# Nanobody swaps against the ATP synthase epsilon chain

The target was the epsilon chain of ATP synthase from a Paracoccaceae bacterium, a small subunit of the enzyme's central stalk.

Target sequence: MHFDLVSPEKSVASIEVDAVDLPGVEGDMTAMDGHLPMLTSLRPGFVKARVGGDETRYVVAGGFVEITADSVTVLADEVFPEEEFTTPVLDDLVSRLEETASTKEMQEKDKAEKRLGDAISLRSQISH

Starting nanobody: DVQLQESGGGSVQAGGSLTLSCTASGLTNGNYYAGWYRQAPGKERELIATIMKQGGIMYKDSVQGRFIITRDNTGDNTKSTVTLQMNRLKPEDTAVYYCNTFDISEPDPTWGQGTRVTVSS

Predicted structure:
Amino acid sequence: MHFDLVSPEKSVASIEVDAVDLPGVEGDMTAMDGHLPMLTSLRPGFVKARVGGDETRYVVAGGFVEITADSVTVLADEVFPEEEFTTPVLDDLVSRLEETASTKEMQEKDKAEKRLGDAISLRSQISH
Amino acid sequence: DVQLQESGGGSVQAGGSLTLSCTASGLTNGNYYAGWYRQAPGKERELIATIMKQGGIMYKDSVQGRFIITRDNTGDNTKSTVTLQMNRLKPEDTAVYYCNTFDISEPDPTWGQGTRVTVSS
Repeated sequence: MHFDLVSPEKSVASIEVDAVDLPGVEGDMTAMDGHLPMLTSLRPGFVKARVGGDETRYVVAGGFVEITADSVTVLADEVFPEEEFTTPVLDDLVSRLEETASTKEMQEKDKAEKRLGDAISLRSQISH
Repeated sequence: DVQLQESGGGSVQAGGSLTLSCTASGLTNGNYYAGWYRQAPGKERELIATIMKQGGIMYKDSVQGRFIITRDNTGDNTKSTVTLQMNRLKPEDTAVYYCNTFDISEPDPTWGQGTRVTVSS
């Protein structure tokens, strides 16, 4: 299956994979060959591309994913390869999400605070 | 190289409508993703509406139901017109609006100058 991971600035990955794990807003999900067509939003979290026994991880700060029977395309707001997602990078992301949540009201504020919480929870998963 | 030009910005009162247009040229394939982004003063540029490579359409919650993105690839896979129809505009929609389209085979997209939208209360 073909996997594309794109940010506004560049193509981050374009590779053939066995599966992709995705942090969907309605729950974690896995895309494989023969997956039903799907279009959904991503929450802050890890996108994991699996090839054989190997796994490459990327952190996304939200975005969209389009899944077909033979492809997965992620348009992320921001993308960090796992080795580049350090504590200062996470702190900056959290600060920007806090500011966004402060400008929202009612249901939009609830959603922004959930995204913020998802990003904060990444702190325990980074190694630098 | 992909060349982008945004237009259609202006000033409107809250509740009004505007239609933004983006002409993209230099495309190598007519099936690119296309997106509208906006940047309010002091904020990060955010993706608000997109047409995915396979034609799926996504909106950020803040514009869902008010904005409509469309794309017209007229006759030539190297050119595309992307439109953002903005309805029931709110003061928080005030920003510079940018379009972008991305062919995954291209190294990096180039941003245009954008088009300014001002919504007064």

The site lay mostly on beta strands. Target residues V6, L39, F64 and L75 offered hydrophobic surface, alongside the polar D4, S41, E66 and T73. A target loop carrying P8 and E9 led into K10 and S11.

Numbering is sequential along each chain and follows no antibody scheme. All structures and outcomes here came from computational prediction, and none was measured. Each mutant was made from the working design, the best nanobody up to that point, and compared with it.

## Y59M

Binder Y59, in CDR2, only grazed target F64. With methionine there, predicted affinity fell, and the mutant could not be placed reliably on the target. So faint a contact did not explain the loss, though the aromatic ring may have supported the nanobody's own structure.

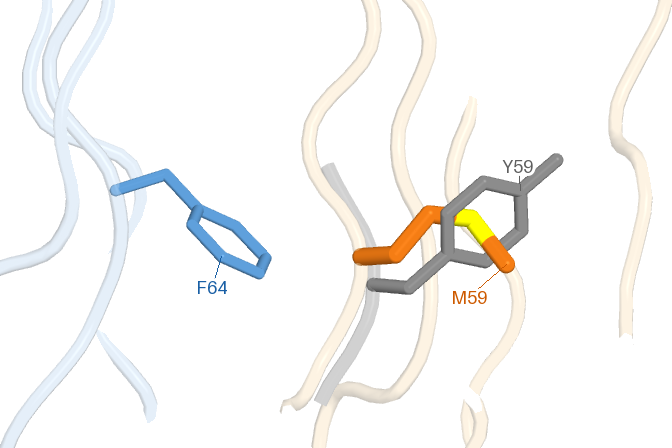
Y59M beside target F64, with the old side chain in gray, the new one in orange and the target in blue. Each close-up shows one of several predicted models, with close polar atoms joined by dashes; some don't hold up in repeat predictions, and the text doesn't count them.

## I57T+D108V

In CDR2, I57 brushed target L39, while D108 in CDR3 rested against target E9. The double mutant was a poorer predicted binder, and its binding position was uncertain. One swap removed hydrophobic bulk and the other removed a charge, and their effects could not be separated.

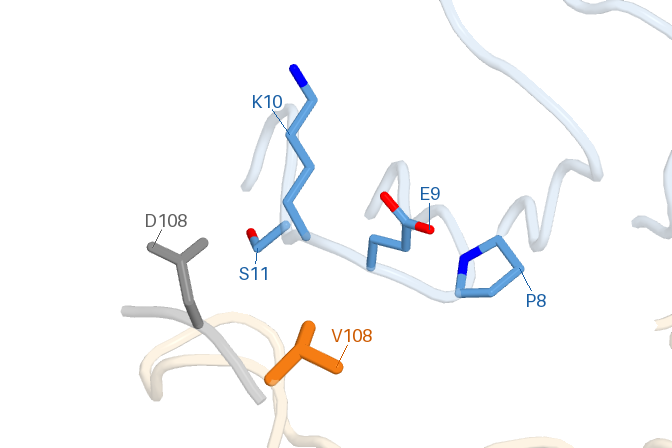
D108V with target residues P8, E9, K10 and S11.

## Y33S+T50R

Y33 of CDR1 lay against target V6 and L75, and T50 of CDR2 against target F64 and L75. Predicted affinity fell when both were swapped. No dependable complex emerged. Serine may have left hydrophobic surface uncovered, or arginine may have brought a large charged group where it was hard to accommodate.

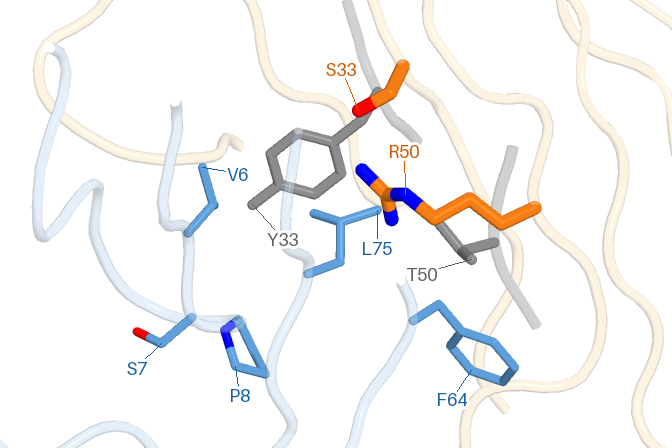
Y33S and T50R with target V6, S7, P8, F64 and L75.

## Q54T+M58Q

Both swaps were in CDR2. Q54 touched target E66 and made a backbone hydrogen bond to it, while M58 spanned target L39, T40, S41 and F64. This mutant was a far poorer predicted binder, with no trustworthy placement. A polar amide probably suited the leucine and phenylalanine less than methionine had, but branched threonine could also have strained the binder's turn.

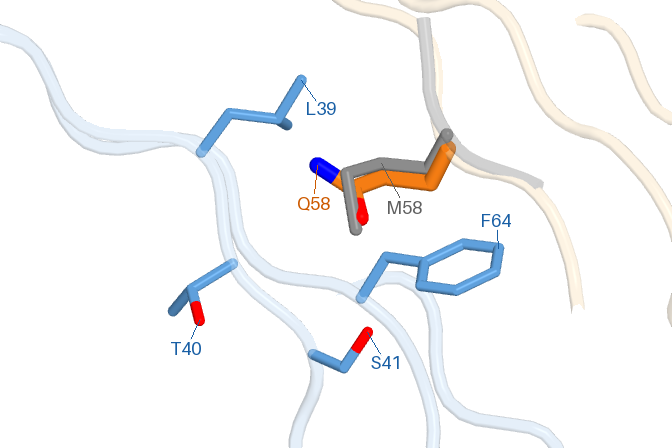
M58Q, laid onto the earlier design's pose, with target L39, T40, S41 and F64.

## Y33R

Here the CDR1 tyrosine covering target V6 and L75 was swapped alone. Predicted affinity fell, and the modelled complex was too uncertain to show new contacts. Those two target side chains offer nothing to balance a charge, so binder position 33 likely needed a hydrophobic surface.

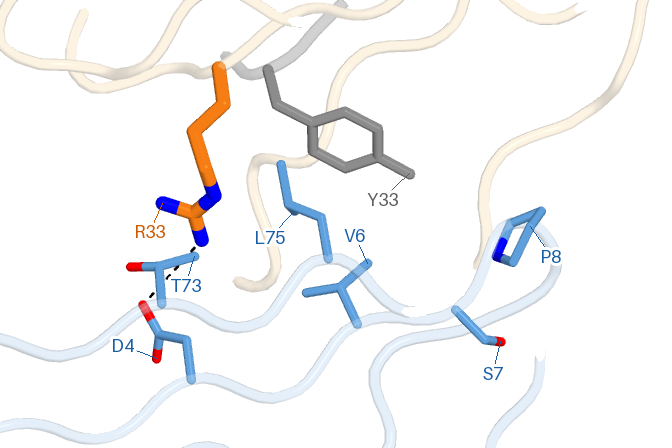
Y33R among target D4, V6, S7, P8, T73 and L75.

## T50I+D108Y

Binder T50 contacted target F64 and L75, and binder D108 contacted target E9. Enlarging both gave a poorer predicted binder whose placement remained unresolved. Isoleucine was a reasonable chemical match for that hydrophobic surface, so either it lacked room or the tyrosine carried a cost. The starting nanobody remained the working design.

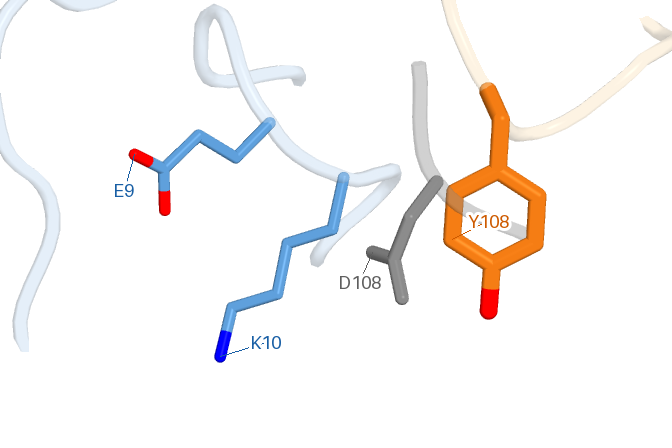
D108Y next to target E9 and K10.

## M52F

M52 in CDR2 sat among target F64, V65, E66, T73 and L75. Predicted affinity rose with phenylalanine, and the swap entered the working design.

F52 kept all those neighbours and also reached target L39. Elsewhere, binder W111 gained a hydrogen bond to the backbone of target P8, and binder D61 stopped packing against target K111. A broad, rigid ring probably filled this largely hydrophobic patch better than flexible methionine.

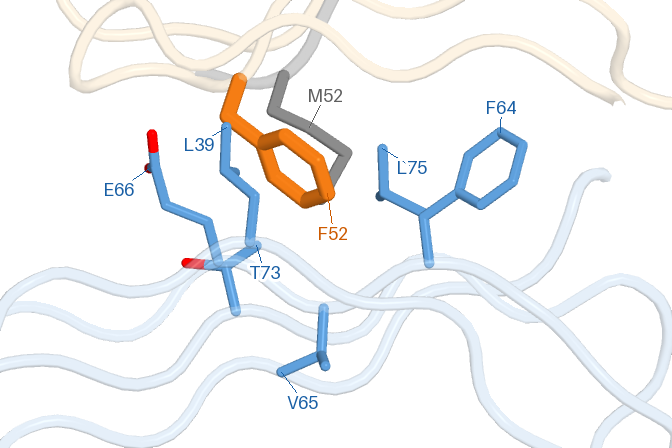
M52F with target L39, F64, V65, E66, T73 and L75.

## Q54A+P107R

In the working design, binder Q54 leaned on target E66 and T68 and made its backbone hydrogen bond to E66. P107, in CDR3, had no consistent partner on the target. The mutant was a better predicted binder, and both swaps were kept.

A54 gave up the packing but preserved the backbone bond, suggesting that the glutamine side chain was dispensable. R107 just reached target S11, and binder M58 picked up contact with target S41. The gain could have come from either swap, and the contacts offered no clear reason for it.

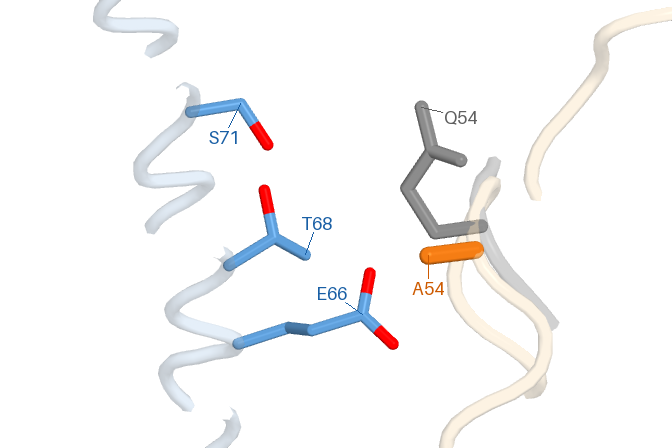
Q54A near target E66, T68 and S71.

## G56R+Y59K

G56 of CDR2 made a backbone hydrogen bond to target E66, and nearby Y59 skimmed target F64. Predicted affinity fell sharply with this pair.

R56 lay against target M38 and L39 and no longer bonded to E66. K59 still skimmed F64, while binder I104 lost contact with target D4. Disruption of the glycine turn was a plausible cause, although replacing Y59 alone had also been unfavorable.

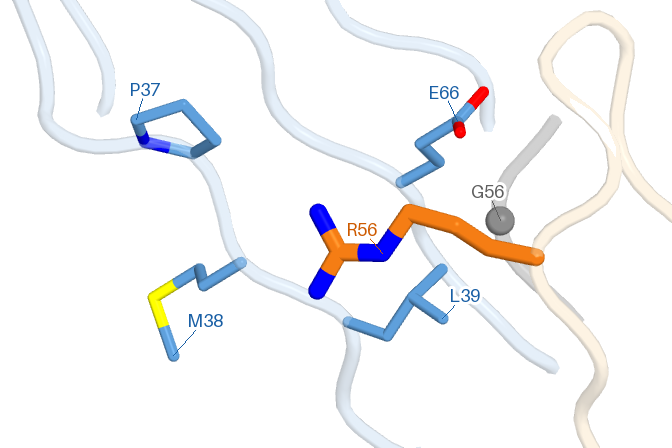
G56R with target P37, M38, L39 and E66.

## M58K

Binder M58 stretched across target L39, T40, S41 and F64. Lysine made the nanobody a poorer predicted binder. It reached the same residues and even added a hydrogen bond to S41. That bond probably did not repay the cost of partly removing a charge from water beside hydrophobic side chains.

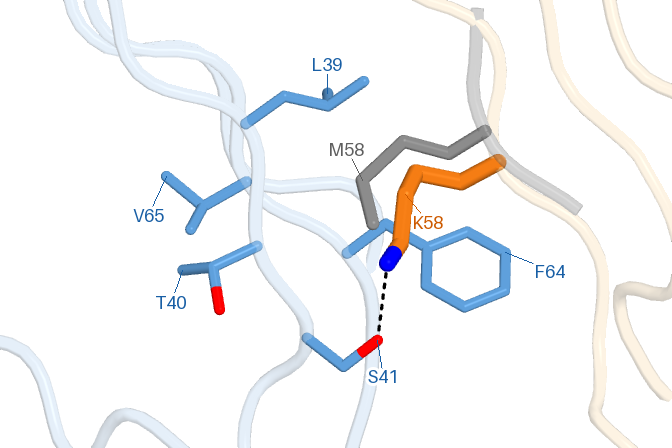
M58K with target L39, T40, S41, F64 and V65.

## G56E

This mutant changed only the CDR2 glycine whose backbone bonded to target E66. It was a far poorer predicted binder. E56 touched target L39, but the backbone bonds to E66 vanished from both binder positions 54 and 56.

Since arginine and glutamate had each broken the bond at position 56, the sign of the charge was unlikely to be the main problem. The turn probably needed a backbone shape or a close approach that glycine allowed.

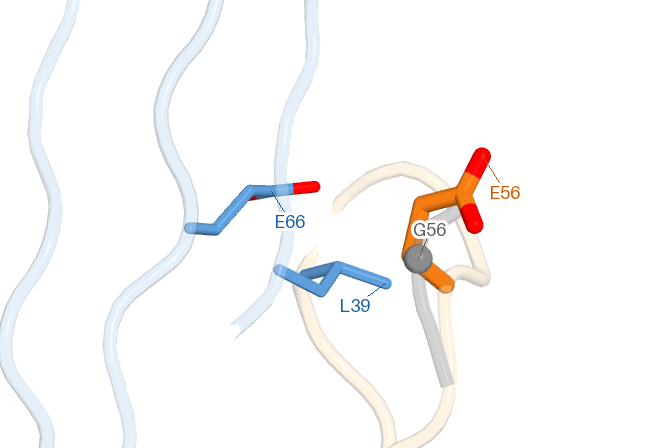
G56E beside target L39 and E66.

## D108V+P109D

In CDR3, D108 now lay against target K10 and hydrogen-bonded to the backbone of target S11, while P109 rested on target E9 and K10. With both swapped, predicted affinity fell.

V108 made no lasting contact, D109 only grazed target P8 and E9, and binder W111 lost its bond to the P8 backbone. The lost contacts may have mattered, as may repulsion between the new aspartate and target E9.

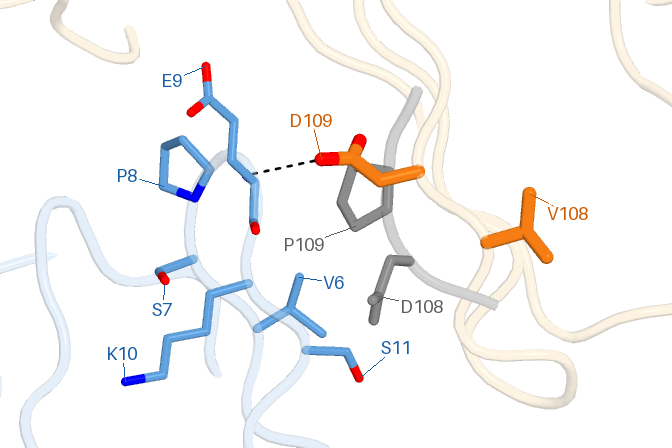
D108V and P109D along target residues V6 to S11.

## Y33L+F102H

At this stage binder Y33 touched target L75, and F102 in CDR3 had no stable contact with the target. The pair gave a better predicted binder and was carried forward.

L33 contacted both target V6 and L75, and H102 also settled against V6, although binder M58 lost contact with target S41. The smaller side chains may have fitted around V6 more easily. Neither was tested alone, so the gain belonged to the pair.

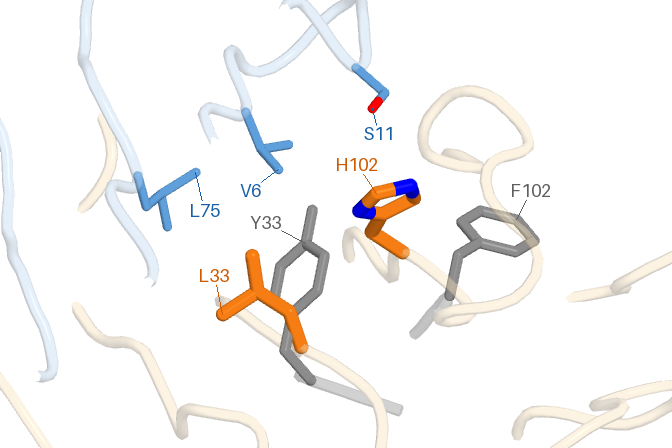
Y33L and F102H with target V6, S11 and L75.

## D108V+P109S

Binder D108 still contacted target K10 and the S11 backbone, and binder P109 still lay on target E9 and K10. Predicted affinity was about unchanged, and the swaps were not kept.

V108 again lacked a steady partner, and S109 lightly touched target S7 through K10. Binder R107 gained packing and a hydrogen bond with target S11, and binder L33 reached target T73, which may have compensated. This made aspartate at 109 the likelier problem in D108V+P109D, though the working design had changed in between.

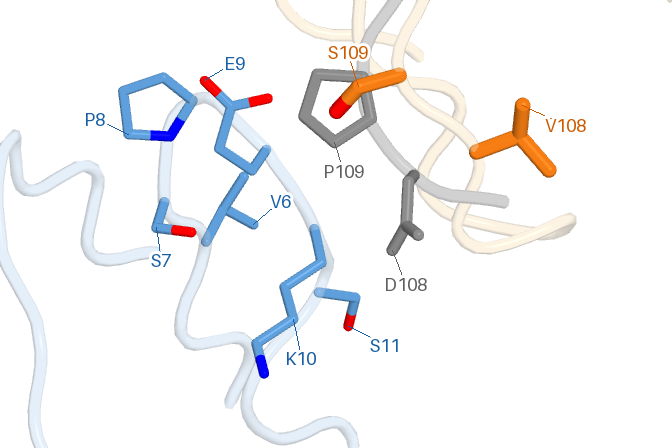
D108V and P109S beside the target stretch from V6 to S11.

## K53P

K53 in CDR2 formed a salt bridge with target D4. Predicted affinity rose with proline, which joined the working design.

P53 sat against target T73, and binder Y32 took over at D4 with packing and a hydrogen bond. Binder L47 lost contact with target L75, as did binder T50 with target F64 and binder M58 with target T40. Proline restricts the backbone and may have held CDR2 in a favorable shape, while Y32 offset the lost salt bridge.

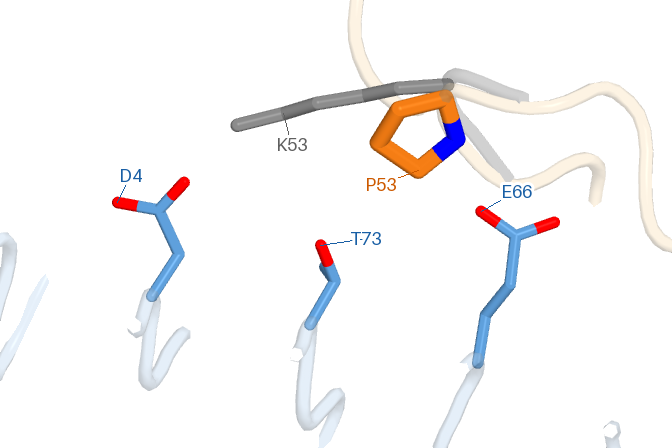
K53P with target D4, E66 and T73.

## S105D+P109A

Both swaps were in CDR3, where S105 had no regular target contact and P109 lay against target K10. The result was a poorer predicted binder.

D105 found no partner either, and A109 touched target E9. Binder H102 gained contact with target V6 and a bond to the S7 backbone, and binder I104 reached target D4. However, binder Y32 lost its hold on D4, and binder L33 left V6. The new CDR3 contacts may have been worth less than those lost from CDR1.

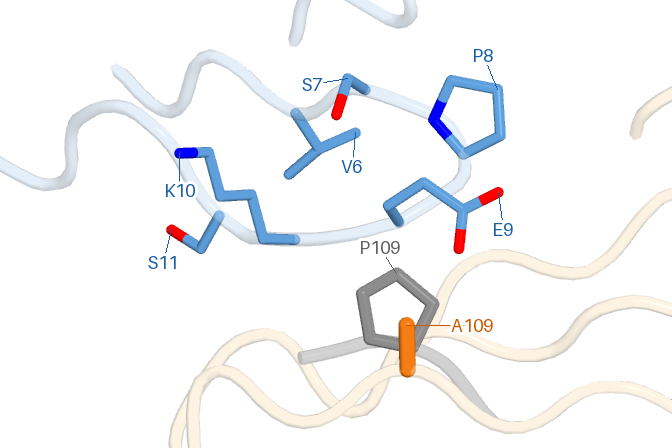
P109A with target V6, S7, P8, E9, K10 and S11.

## P109E

The CDR3 proline resting on target K10 was swapped alone, and predicted affinity fell.

E109 contacted target E9 and K10 and bonded to the K10 backbone. Binder L33 reached target T73, binder H102 met target V6, and binder G55 made a backbone bond to target E66. Against these gains, binder Y32 let go of target D4, and framework R45 lost its salt bridge with target E9. As with aspartate, an acid close to E9 may have unsettled the interface.

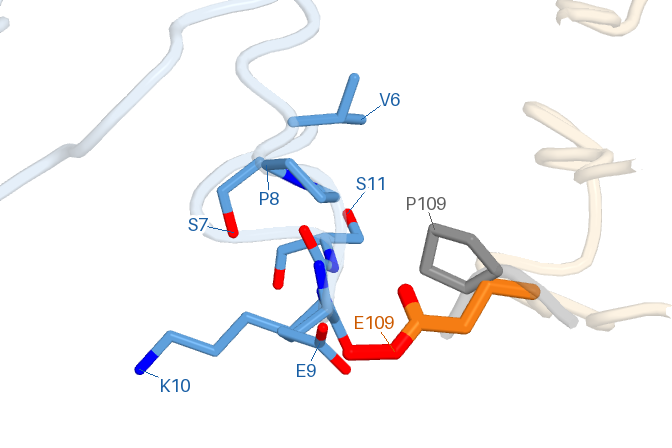
P109E alongside target residues V6 to S11.

## L33R+F52Q

Binder L33 touched target V6, and binder F52 lay among target L39, F64, E66, T73 and L75. Predicted affinity fell steeply, and no reliable binding arrangement was found. Both swaps put polar groups at positions facing hydrophobic surface, the likely reason for the loss, though their shares were unknown.

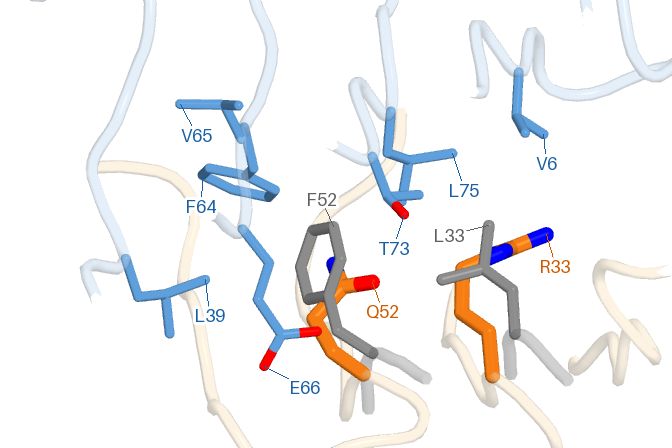
L33R and F52Q with target V6, L39, F64, V65, E66, T73 and L75.

## The resulting design

The best design carried Y33L+M52F+K53P+Q54A+F102H+P107R. It was a far better predicted binder than the starting nanobody, and its interface was modelled with confidence.

Final sequence: DVQLQESGGGSVQAGGSLTLSCTASGLTNGNYLAGWYRQAPGKERELIATIFPAGGIMYKDSVQGRFIITRDNTGDNTKSTVTLQMNRLKPEDTAVYYCNTHDISERDPTWGQGTRVTVSS

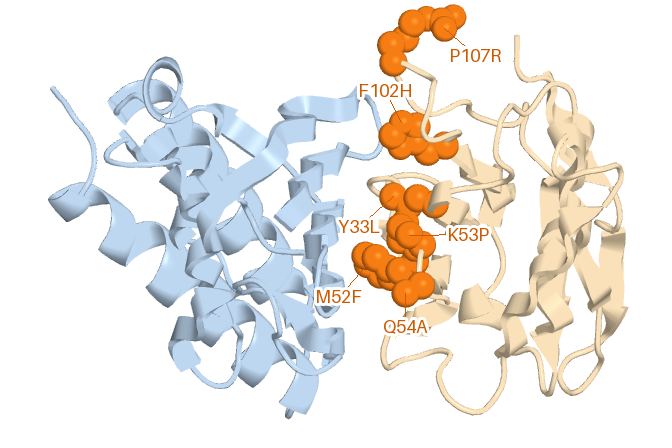
The whole final complex, with the target in pale blue, the binder in pale orange and the side chains that differ from the start as orange spheres.

## What this target wants from a binder

The predictions favored hydrophobic side chains over the target's strands: an aromatic ring at binder position 52 against target L39, F64 and L75, and methionine at 58 against L39 and F64. Leucine at 33, introduced together with H102, covered target V6. Every mutant with a charged or small polar residue, or glutamine, at 33, 52 or 58 was a poorer predicted binder.

In CDR2, backbone shape appeared to matter as well. The favored turn had proline at 53, alanine at 54 (introduced with R107) and glycine at 56, with the latter two making backbone bonds to target E66. Both mutants that replaced G56 lost much predicted affinity, and the results also favored keeping Y59 and, less certainly, T50.

Around this core, binder Y32 bonded to target D4 and T73, and binder Y37, N100 and W111 held target P8. Binder R45 and D61 formed salt bridges with target E9 and K111, respectively. Binder D108 and P109 lay on target K10 and could be replaced together by valine and serine with little predicted change, but the predictions argued against an acid at 109, next to target E9. An added hydrogen bond did not ensure higher predicted affinity when it came with a poorly placed charge or displaced other contacts.